The starting design is an antibody Fv directed at a VOC family protein from Bacteroidota. Every structure and outcome here is computed, with no experiment behind it.

Target: MTDSSTFIYSTVPVIATHNIEKSLSYYSEILGFSVDFKYGDPLTYAGVKSGNAEIYFTLDPDMAQLFQKEECNPEIFIWVVDAGHLFNIHAANGAEIIEPVSDRPWGARQYVVREINGYHLKFAQAL

Starting design: VH: EVQLQESGPSLVKPSQTLSLTCSVTGDSVSRGWSSWIRKFPGNKLEYMGYINEDGDTYYHPSLKSRISITRDTSKNQYYLQLNSVTTEDTATYYCASNVDEVWGAGTTVTVSS VL: DIVLTQSPATLSVTPGDSVSLSCRASQSVQISLHWYQQKSHESPRLLIKYTKNLGSGIPSRFSGSGSGTDFTLSINSVETEDFGMYFCQQLNQTPYTFGGGTKLEIK

In silico complex, binder last:
Amino acid sequence: MTDSSTFIYSTVPVIATHNIEKSLSYYSEILGFSVDFKYGDPLTYAGVKSGNAEIYFTLDPDMAQLFQKEECNPEIFIWVVDAGHLFNIHAANGAEIIEPVSDRPWGARQYVVREINGYHLKFAQAL
Amino acid sequence: EVQLQESGPSLVKPSQTLSLTCSVTGDSVSRGWSSWIRKFPGNKLEYMGYINEDGDTYYHPSLKSRISITRDTSKNQYYLQLNSVTTEDTATYYCASNVDEVWGAGTTVTVSS
Amino acid sequence: DIVLTQSPATLSVTPGDSVSLSCRASQSVQISLHWYQQKSHESPRLLIKYTKNLGSGIPSRFSGSGSGTDFTLSINSVETEDFGMYFCQQLNQTPYTFGGGTKLEIK
Repeated sequence: MTDSSTFIYSTVPVIATHNIEKSLSYYSEILGFSVDFKYGDPLTYAGVKSGNAEIYFTLDPDMAQLFQKEECNPEIFIWVVDAGHLFNIHAANGAEIIEPVSDRPWGARQYVVREINGYHLKFAQAL
Repeated sequence: EVQLQESGPSLVKPSQTLSLTCSVTGDSVSRGWSSWIRKFPGNKLEYMGYINEDGDTYYHPSLKSRISITRDTSKNQYYLQLNSVTTEDTATYYCASNVDEVWGAGTTVTVSS
Repeated sequence: DIVLTQSPATLSVTPGDSVSLSCRASQSVQISLHWYQQKSHESPRLLIKYTKNLGSGIPSRFSGSGSGTDFTLSINSVETEDFGMYFCQQLNQTPYTFGGGTKLEIK
């Protein structure tokens, strides 16, 4: 633990969605995350996790529509233990693969998924 | 709805450079994986190469010394250049996008004197 | 290079028959195997991606199965528009390669 790490615990991306329940179902069924929490009635906020990695969702239909037009695709970079194995799981589950898994000259094995809200998830393993 | 259309010469002389254009409508060429594939007489398909969202290229090893794939996002086009062609390069050339999910109509190129 | 071997080379059937087309890889391609249909004078049409996932707008009479080195495309109750060439493609490692094709023709 470094001196700066004692003041910052983590970062968590927040994804805008028009349907929190559909986002939770997609992340659990297609991507293999676990639902961590839900907030609101009707739901306005929720989170998923996989190990120490967390992703939150906020109900924001206007922003979600903008990203789903395929002209604005924010990227979330996700370090993983085994990118090849996880790629096979995601591809077999029918995730939208926009870059298949490959090894990069800078020493990463990575692939890219377009998730249900139009964000690009780049999964990478350090080699 | 994404549509791709190849354009370029239908006849090229040996030793010349084959230049083809893929015009894309309904989506941006910068948004993904763009590739060139050719079909030889006899129905044999060969994956020639790709250019990805980050601009990284891959070329088939047998073509690497004479192939180039580039793009122009302002024109929503990407290009194939194949130098020093021979009669063995006679084929139907296809562009494809979205990890080879969407293909153009194809353009037949004959390499002949 | 990974060689994909498709069998049979030609398959003659009557509309309404159910058929299976084989694609075998010279080494494992895990699940990264796609199937295409190409009719005369048309471009290839993606049928199946990543072994079993139907492409957009593909009828459910098409299905894919297998893993590793042995893959099957199945057509349940062939329709007249299904006649043509069928190719498999592996995307497990470069160079990406295609099979030699199976011709599905009317008996």

Numbering runs sequentially along each chain. Binder residues are marked VH or VL; all others are the target's.

VL lies along a target helix, with VL Gln30 and VL Ile31 against Asn88, and VL Tyr50 against Phe87, Ala91 and nearby Ile97. VH Trp33 and VH Val99 cover the loop from Ile98 to Pro100, while VH Asp54 and VH Asp56 form salt bridges with Lys122 and Arg104. Each mutant is built from, and compared with, the best design so far: the parent.

## Mutant 1

Would VH Y50I, VL Y50V and VL N53Q tighten or loosen the grip on the target?

Prediction: Loosen it greatly. No reliable pose emerges. In the parent, VH Tyr50 grazes Arg104, VL Asn53 hydrogen-bonds to the Ala91 backbone, and VL Tyr50 covers a hydrophobic patch. Valine may be too small for that patch, though any of the three replacements could be responsible.

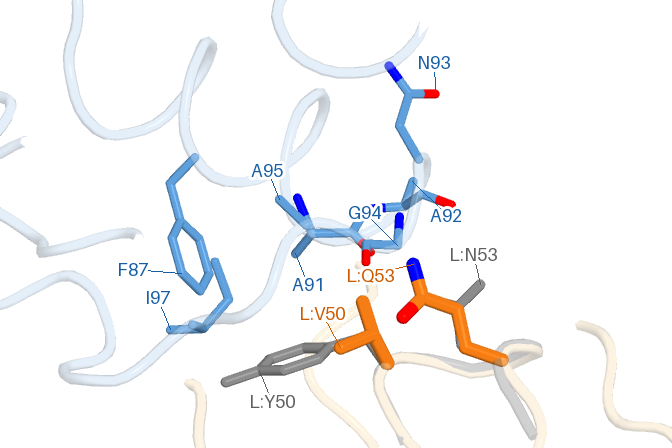
VL Y50V and N53Q are overlaid on the parent's pose near Phe87, Ala91 and Ile97, with old side chains gray, new ones orange and target residues blue. These views use one predicted model apiece and draw its polar contacts as dashes; the discussion ignores those that don't recur across predictions.

## Mutant 2

How does binding shift, if at all, with VH D56G, VL I31F and VL Y50G?

Prediction: Sharply downward. The model cannot place this mutant with confidence. Glycines remove both the charge that pairs with Arg104 and the ring covering Phe87, while phenylalanine adds bulk beside Asn88. Their effects cannot be separated.

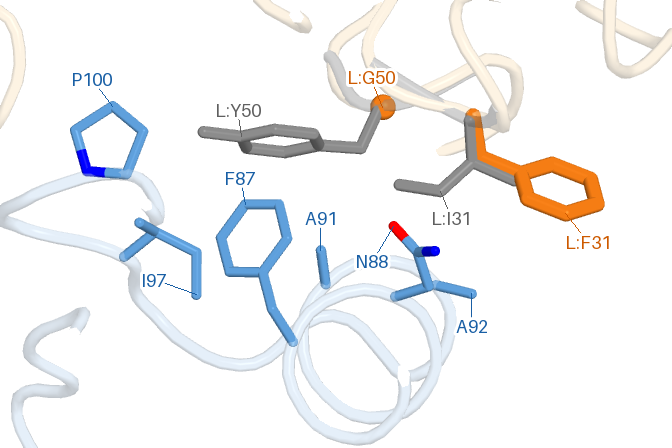
VL I31F and Y50G are overlaid on the parent's pose near Phe87, Asn88 and Ile97.

## Mutant 3

Is the mutant with VH T57I, VL Q30E and VL I31V a stronger or weaker binder than the parent?

Prediction: Stronger, and it becomes the parent. VH Ile57, in CDR-H2, makes a backbone hydrogen bond to Arg104, where threonine had no steady contact. In CDR-L1, VL Glu30 moves its hydrogen bond from Asn88 to His85, a good partner for a carboxylate. VL Val31 adds packing on Ala92, and both it and VL Ser32 now hydrogen-bond to Asn88. These gains apparently outweigh lost bonds to Asn73 and Ala91, though the credit cannot be divided.

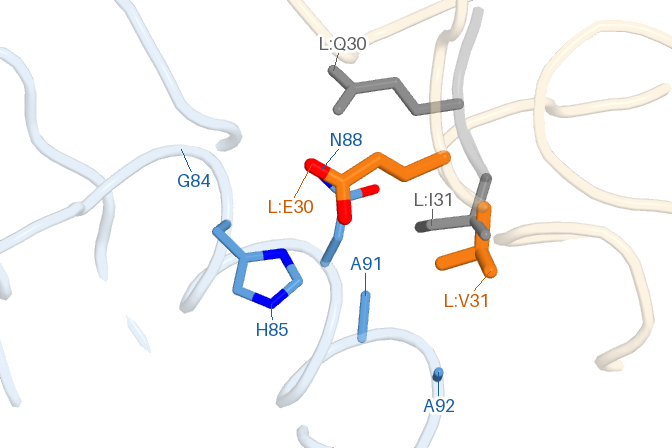
VL Q30E and I31V are shown beside His85, Asn88 and Ala92.

## Mutant 4

What impact do VH Y50L, VH I57S and VL L91R have on binding strength?

Prediction: It decreases steeply. No convincing complex forms. Leucine cannot reproduce the hydrogen bonds of VH Tyr50 to Ser102 and Arg104, and arginine brings a charge where VL Leu91 rests on nonpolar Pro100. Either may matter, as may the serine at the Arg104 contact.

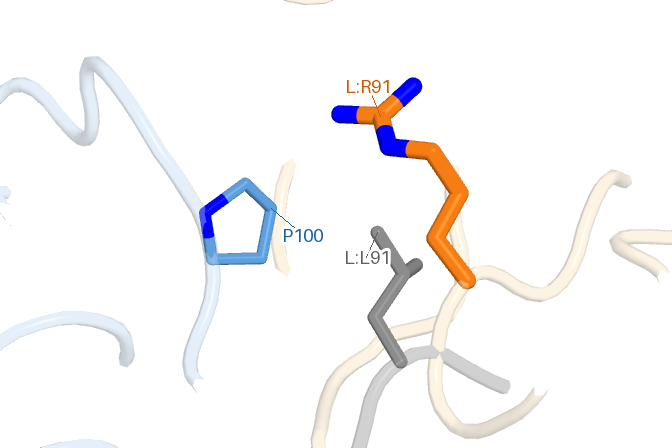
VL L91R is shown with Pro100.

## Mutant 5

Up, down or flat: binding after VH E53D, D56S and I57R?

Prediction: Down. The shorter VH Asp53 loses glutamate's hydrogen bond to His120. VH position 56 makes only glancing contact before and after, and VH Arg57 keeps the backbone bond to Arg104. The salt bridge from VH Asp54 to Lys122 also disappears, so weaker polar anchoring is a plausible cause.

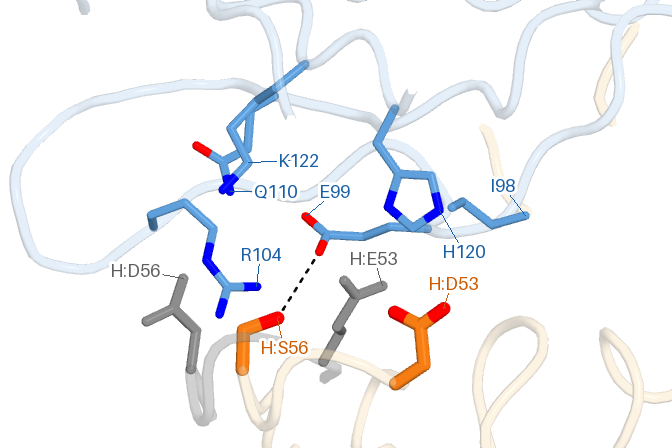
VH D56S and E53D are shown near Arg104, His120 and Lys122.

## Mutant 6

Would VH Y50F tighten or loosen the grip?

Prediction: Tighten it, and the replacement is kept. Without the hydroxyl, this CDR-H2 ring trades hydrogen bonds to Ser102 and Arg104 for packing against them, and VL Thr94 gains a bond to the Asp103 backbone. The ring seems to be what counts, consistent with the poor showing of mutants carrying isoleucine or leucine here.

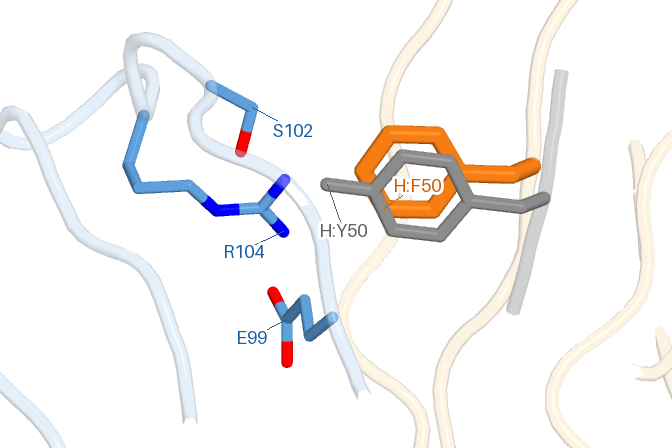
VH Y50F is shown beside Glu99, Ser102 and Arg104.

## Mutant 7

How does binding shift, if at all, with VL N92L?

Prediction: Far downward. This single CDR-L3 replacement leaves no dependable pose. VL Asn92 hydrogen-bonds to Asn88, which the similarly sized but nonpolar leucine side chain cannot do. That polar pairing appears important.

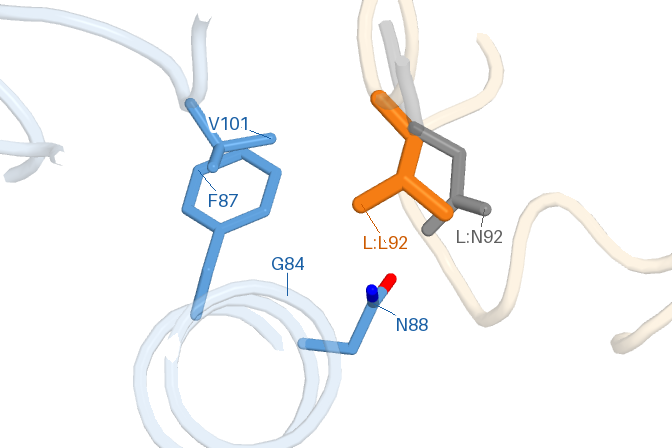
VL N92L is overlaid on the parent's pose near Phe87, Asn88 and Val101.

## Mutant 8

Is the VL V31W mutant stronger or weaker than the parent?

Prediction: Weaker. Tryptophan keeps valine's backbone bond to Asn88 and its packing on Asn88 and Ala92, so the extra bulk reaches no new partner. VL Thr94 loses its bond to Asp103, but the local contacts do not explain the decline.

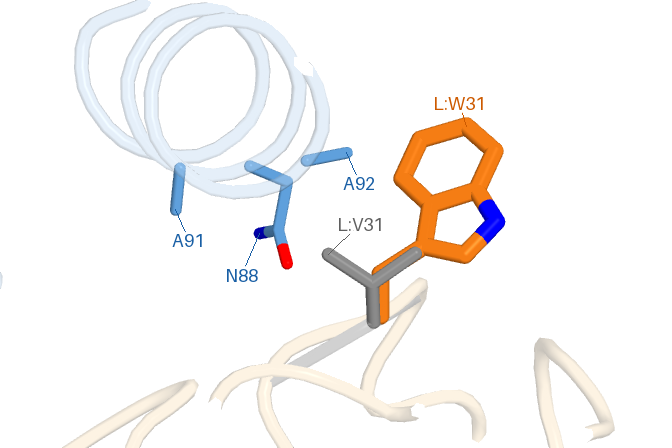
VL V31W is shown against Asn88, Ala91 and Ala92.

## Mutant 9

What impact do VH W33F, VH I57E and VL N53W have on binding strength?

Prediction: It increases, and all three carry forward. In CDR-L2, VL Asn53 only brushes Ala91, whereas tryptophan hydrogen-bonds to the Ala91 and Ala92 backbones and lies across Ala92, Asn93 and Gly94. Its broad ring plausibly suits the exposed end of the helix. VH Phe33 packs on Glu99 as well as Pro100, and VH Glu57 retains the backbone bond to Arg104. The gain belongs to the set, and comes despite losing the Asp103 bond.

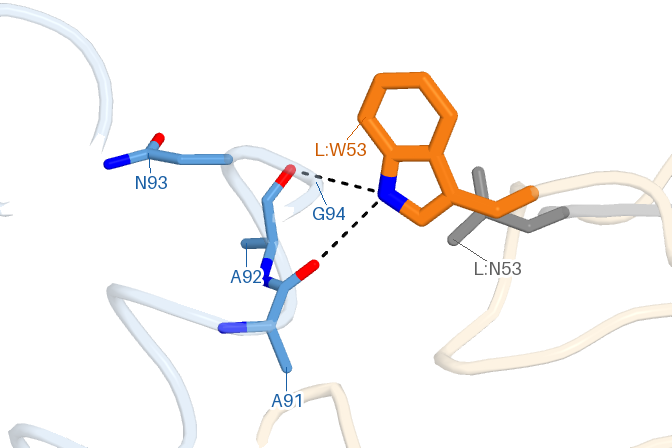
VL N53W is shown beside Ala91, Ala92, Asn93 and Gly94.

## Mutant 10

Up, down or flat: binding after VH R31V?

Prediction: Flat, so the parent stays. In CDR-H1, arginine just reaches Glu71, while valine packs on Ile98 and His120. VH Asp56 regains its salt bridge to Arg104, but VH Glu53, Asp54 and Glu57 lose their bonds to His120, Lys122 and Arg104. Gains and losses seem to cancel.

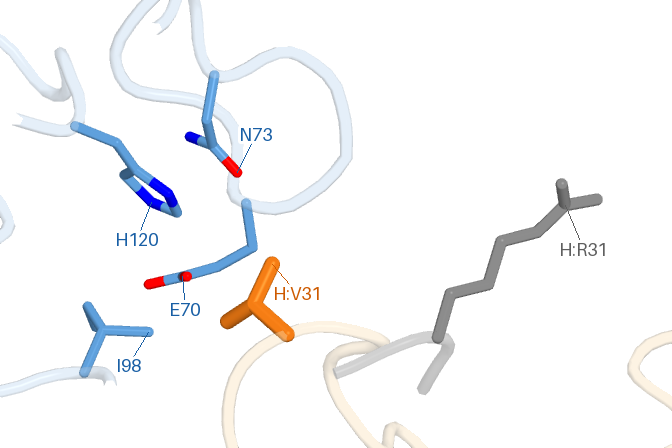
VH R31V is shown near Glu70, Ile98 and His120, with the parent overlaid on the mutant's pose.

## Mutant 11

Would VL Y96K tighten or loosen the grip?

Prediction: Loosen it severely. The mutant finds no trustworthy pose. VL Tyr96, in CDR-L3, packs on Pro100 and hydrogen-bonds to the Pro100 and Val101 backbones. A flexible, charged lysine probably cannot do both jobs.

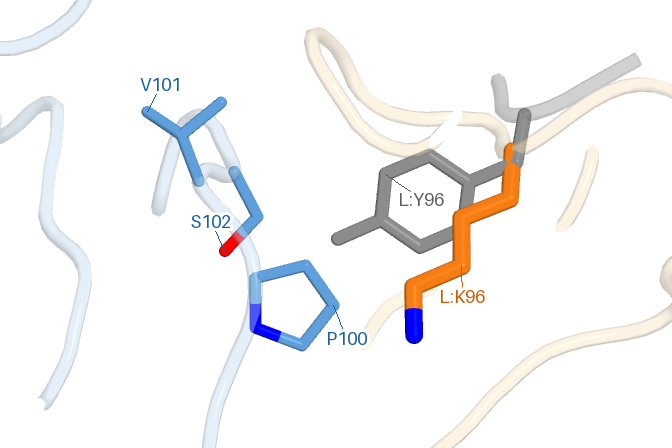
VL Y96K is overlaid on the parent's pose near Pro100, Val101 and Ser102.

## Mutant 12

How does binding shift, if at all, with VH Y58F, VL E30K and VL Y50W?

Prediction: Far downward. VL Trp50 keeps tyrosine's packing partners and adds Pro100, but VL Lys30 loses His85, and VH Phe58 gives up faint contacts with Asp103 and Arg104. The charge reversal beside His85 is a suspect, although the larger ring may also fit poorly.

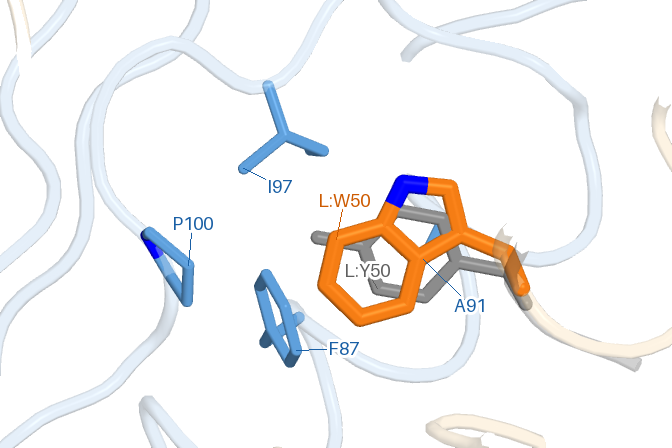
VL Y50W is shown against Phe87, Ala91, Ile97 and Pro100.

## Mutant 13

Is the mutant with VH E53K, VL E30Q and VL N92Y stronger or weaker than the parent?

Prediction: Much weaker. VH Lys53 trades the His120 hydrogen bond for a salt bridge to Glu75, but sits near the like-charged Lys122. VL Gln30 loses His85, and both VL Tyr92 and VL Ser32 fail to bond to Asn88. The new salt bridge apparently cannot offset the damage along the helix.

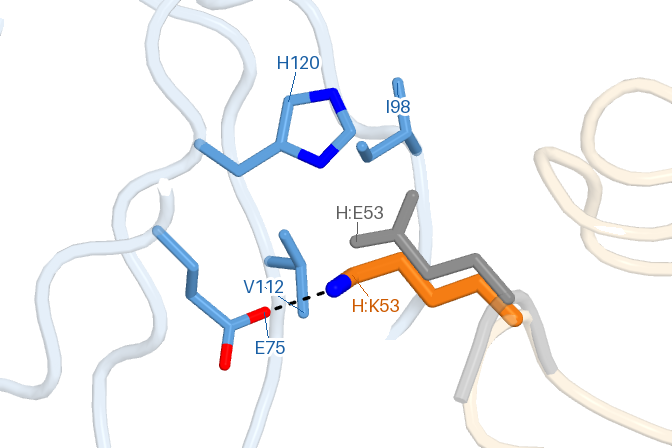
VH E53K is shown near Glu75, Val112 and His120.

## Mutant 14

What impact do VH V99H, VL E30H and VL K52F have on binding strength?

Prediction: It decreases greatly. In CDR-H3, the more polar VH His99 keeps valine's contact with Ile98 but loses Pro100. VL His30 loses His85, and VL Phe52 skims Ala92 just as lysine does. Either loss could contribute.

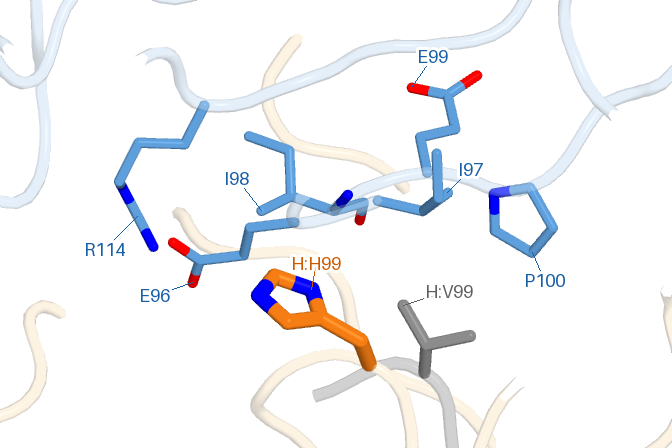
VH V99H is shown beside Ile98, Glu99 and Pro100.

## Mutant 15

Up, down or flat: binding after VH D56S, VL V31M and VL Y50V?

Prediction: Far down, with no credible placement. The replacements shorten the side chain touching Trp106, lengthen the one against Asn88 and remove the ring over Phe87. Every mutant that shrinks VL Tyr50 lacks a reliable pose, which suggests the ring matters, though it is never changed alone.

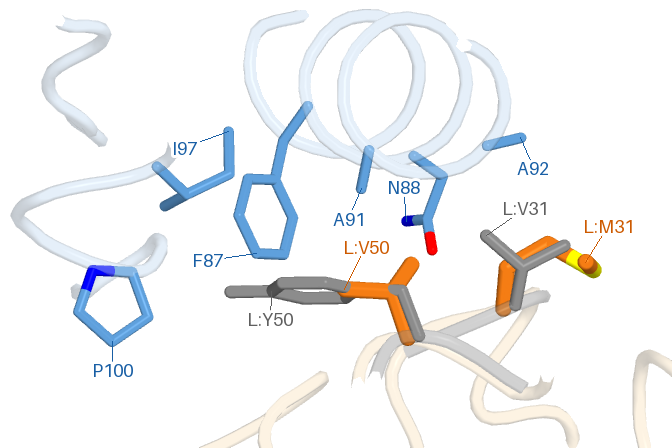
VL Y50V and V31M are overlaid on the parent's pose near Phe87, Asn88 and Ile97.

## Mutant 16

Would VH D54R, VL E30G and VL S32N tighten or loosen the grip?

Prediction: Loosen it. VH Arg54 turns a like-charge approach to Glu75 into a salt bridge, but gives up the one to Lys122. VL Gly30 loses His85, and VL Asn32 packs on Phe87 instead of bonding to Asn88. VL Asn92 also lets go of Asn88, so the thinner hydrogen-bond network is a likely cost.

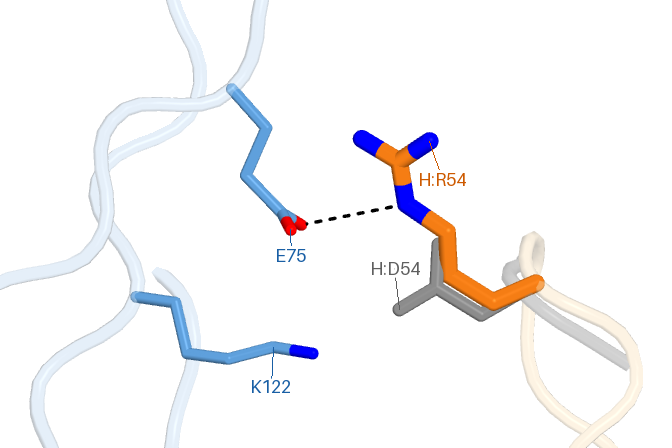
VH D54R is shown with Glu75 and Lys122.

## What this target wants

The best design is mutant 9, carrying VH W33F, Y50F and T57E with VL Q30E, I31V and N53W. Its modelled interface is confident, and it is predicted to bind far better than the start.

Final design: VH: EVQLQESGPSLVKPSQTLSLTCSVTGDSVSRGFSSWIRKFPGNKLEYMGFINEDGDEYYHPSLKSRISITRDTSKNQYYLQLNSVTTEDTATYYCASNVDEVWGAGTTVTVSS VL: DIVLTQSPATLSVTPGDSVSLSCRASQSVEVSLHWYQQKSHESPRLLIKYTKWLGSGIPSRFSGSGSGTDFTLSINSVETEDFGMYFCQQLNQTPYTFGGGTKLEIK

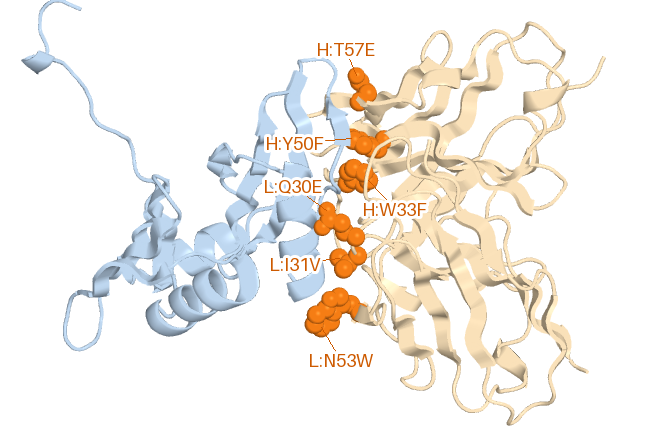
The final complex has the target in pale blue, the binder in pale orange and side chains that differ from the start as orange spheres.

Along the helix, the predictions favor hydrogen-bonding partners for His85 and Asn88: VL Glu30, VL Ser32 and VL Asn92, with a compact valine at VL 31. They also favor VL Tyr50 over Phe87, Ala91 and Ile97, and VL Trp53 at the helix end.

Around Pro100, they favor aromatic and nonpolar packing from VH Phe33, VH Val99, VL Leu91 and VL Tyr96. Nearby, VH Phe50 suits Ser102 and Arg104, VH Asn52 bonds to Glu99, and acidic VH Glu53 and Asp54 meet His120 and Lys122. VH 57 bonds through its backbone and accepts varied side chains, and VH 31 accepts arginine or valine.

Single replacements argue against leucine at VL 92, lysine at VL 96 and tryptophan at VL 31. Less certainly, combined replacements argue against giving up VL Glu30 or either ring at position 50, and against adding a salt bridge to Glu75 while sacrificing the bonds to His85 and Asn88.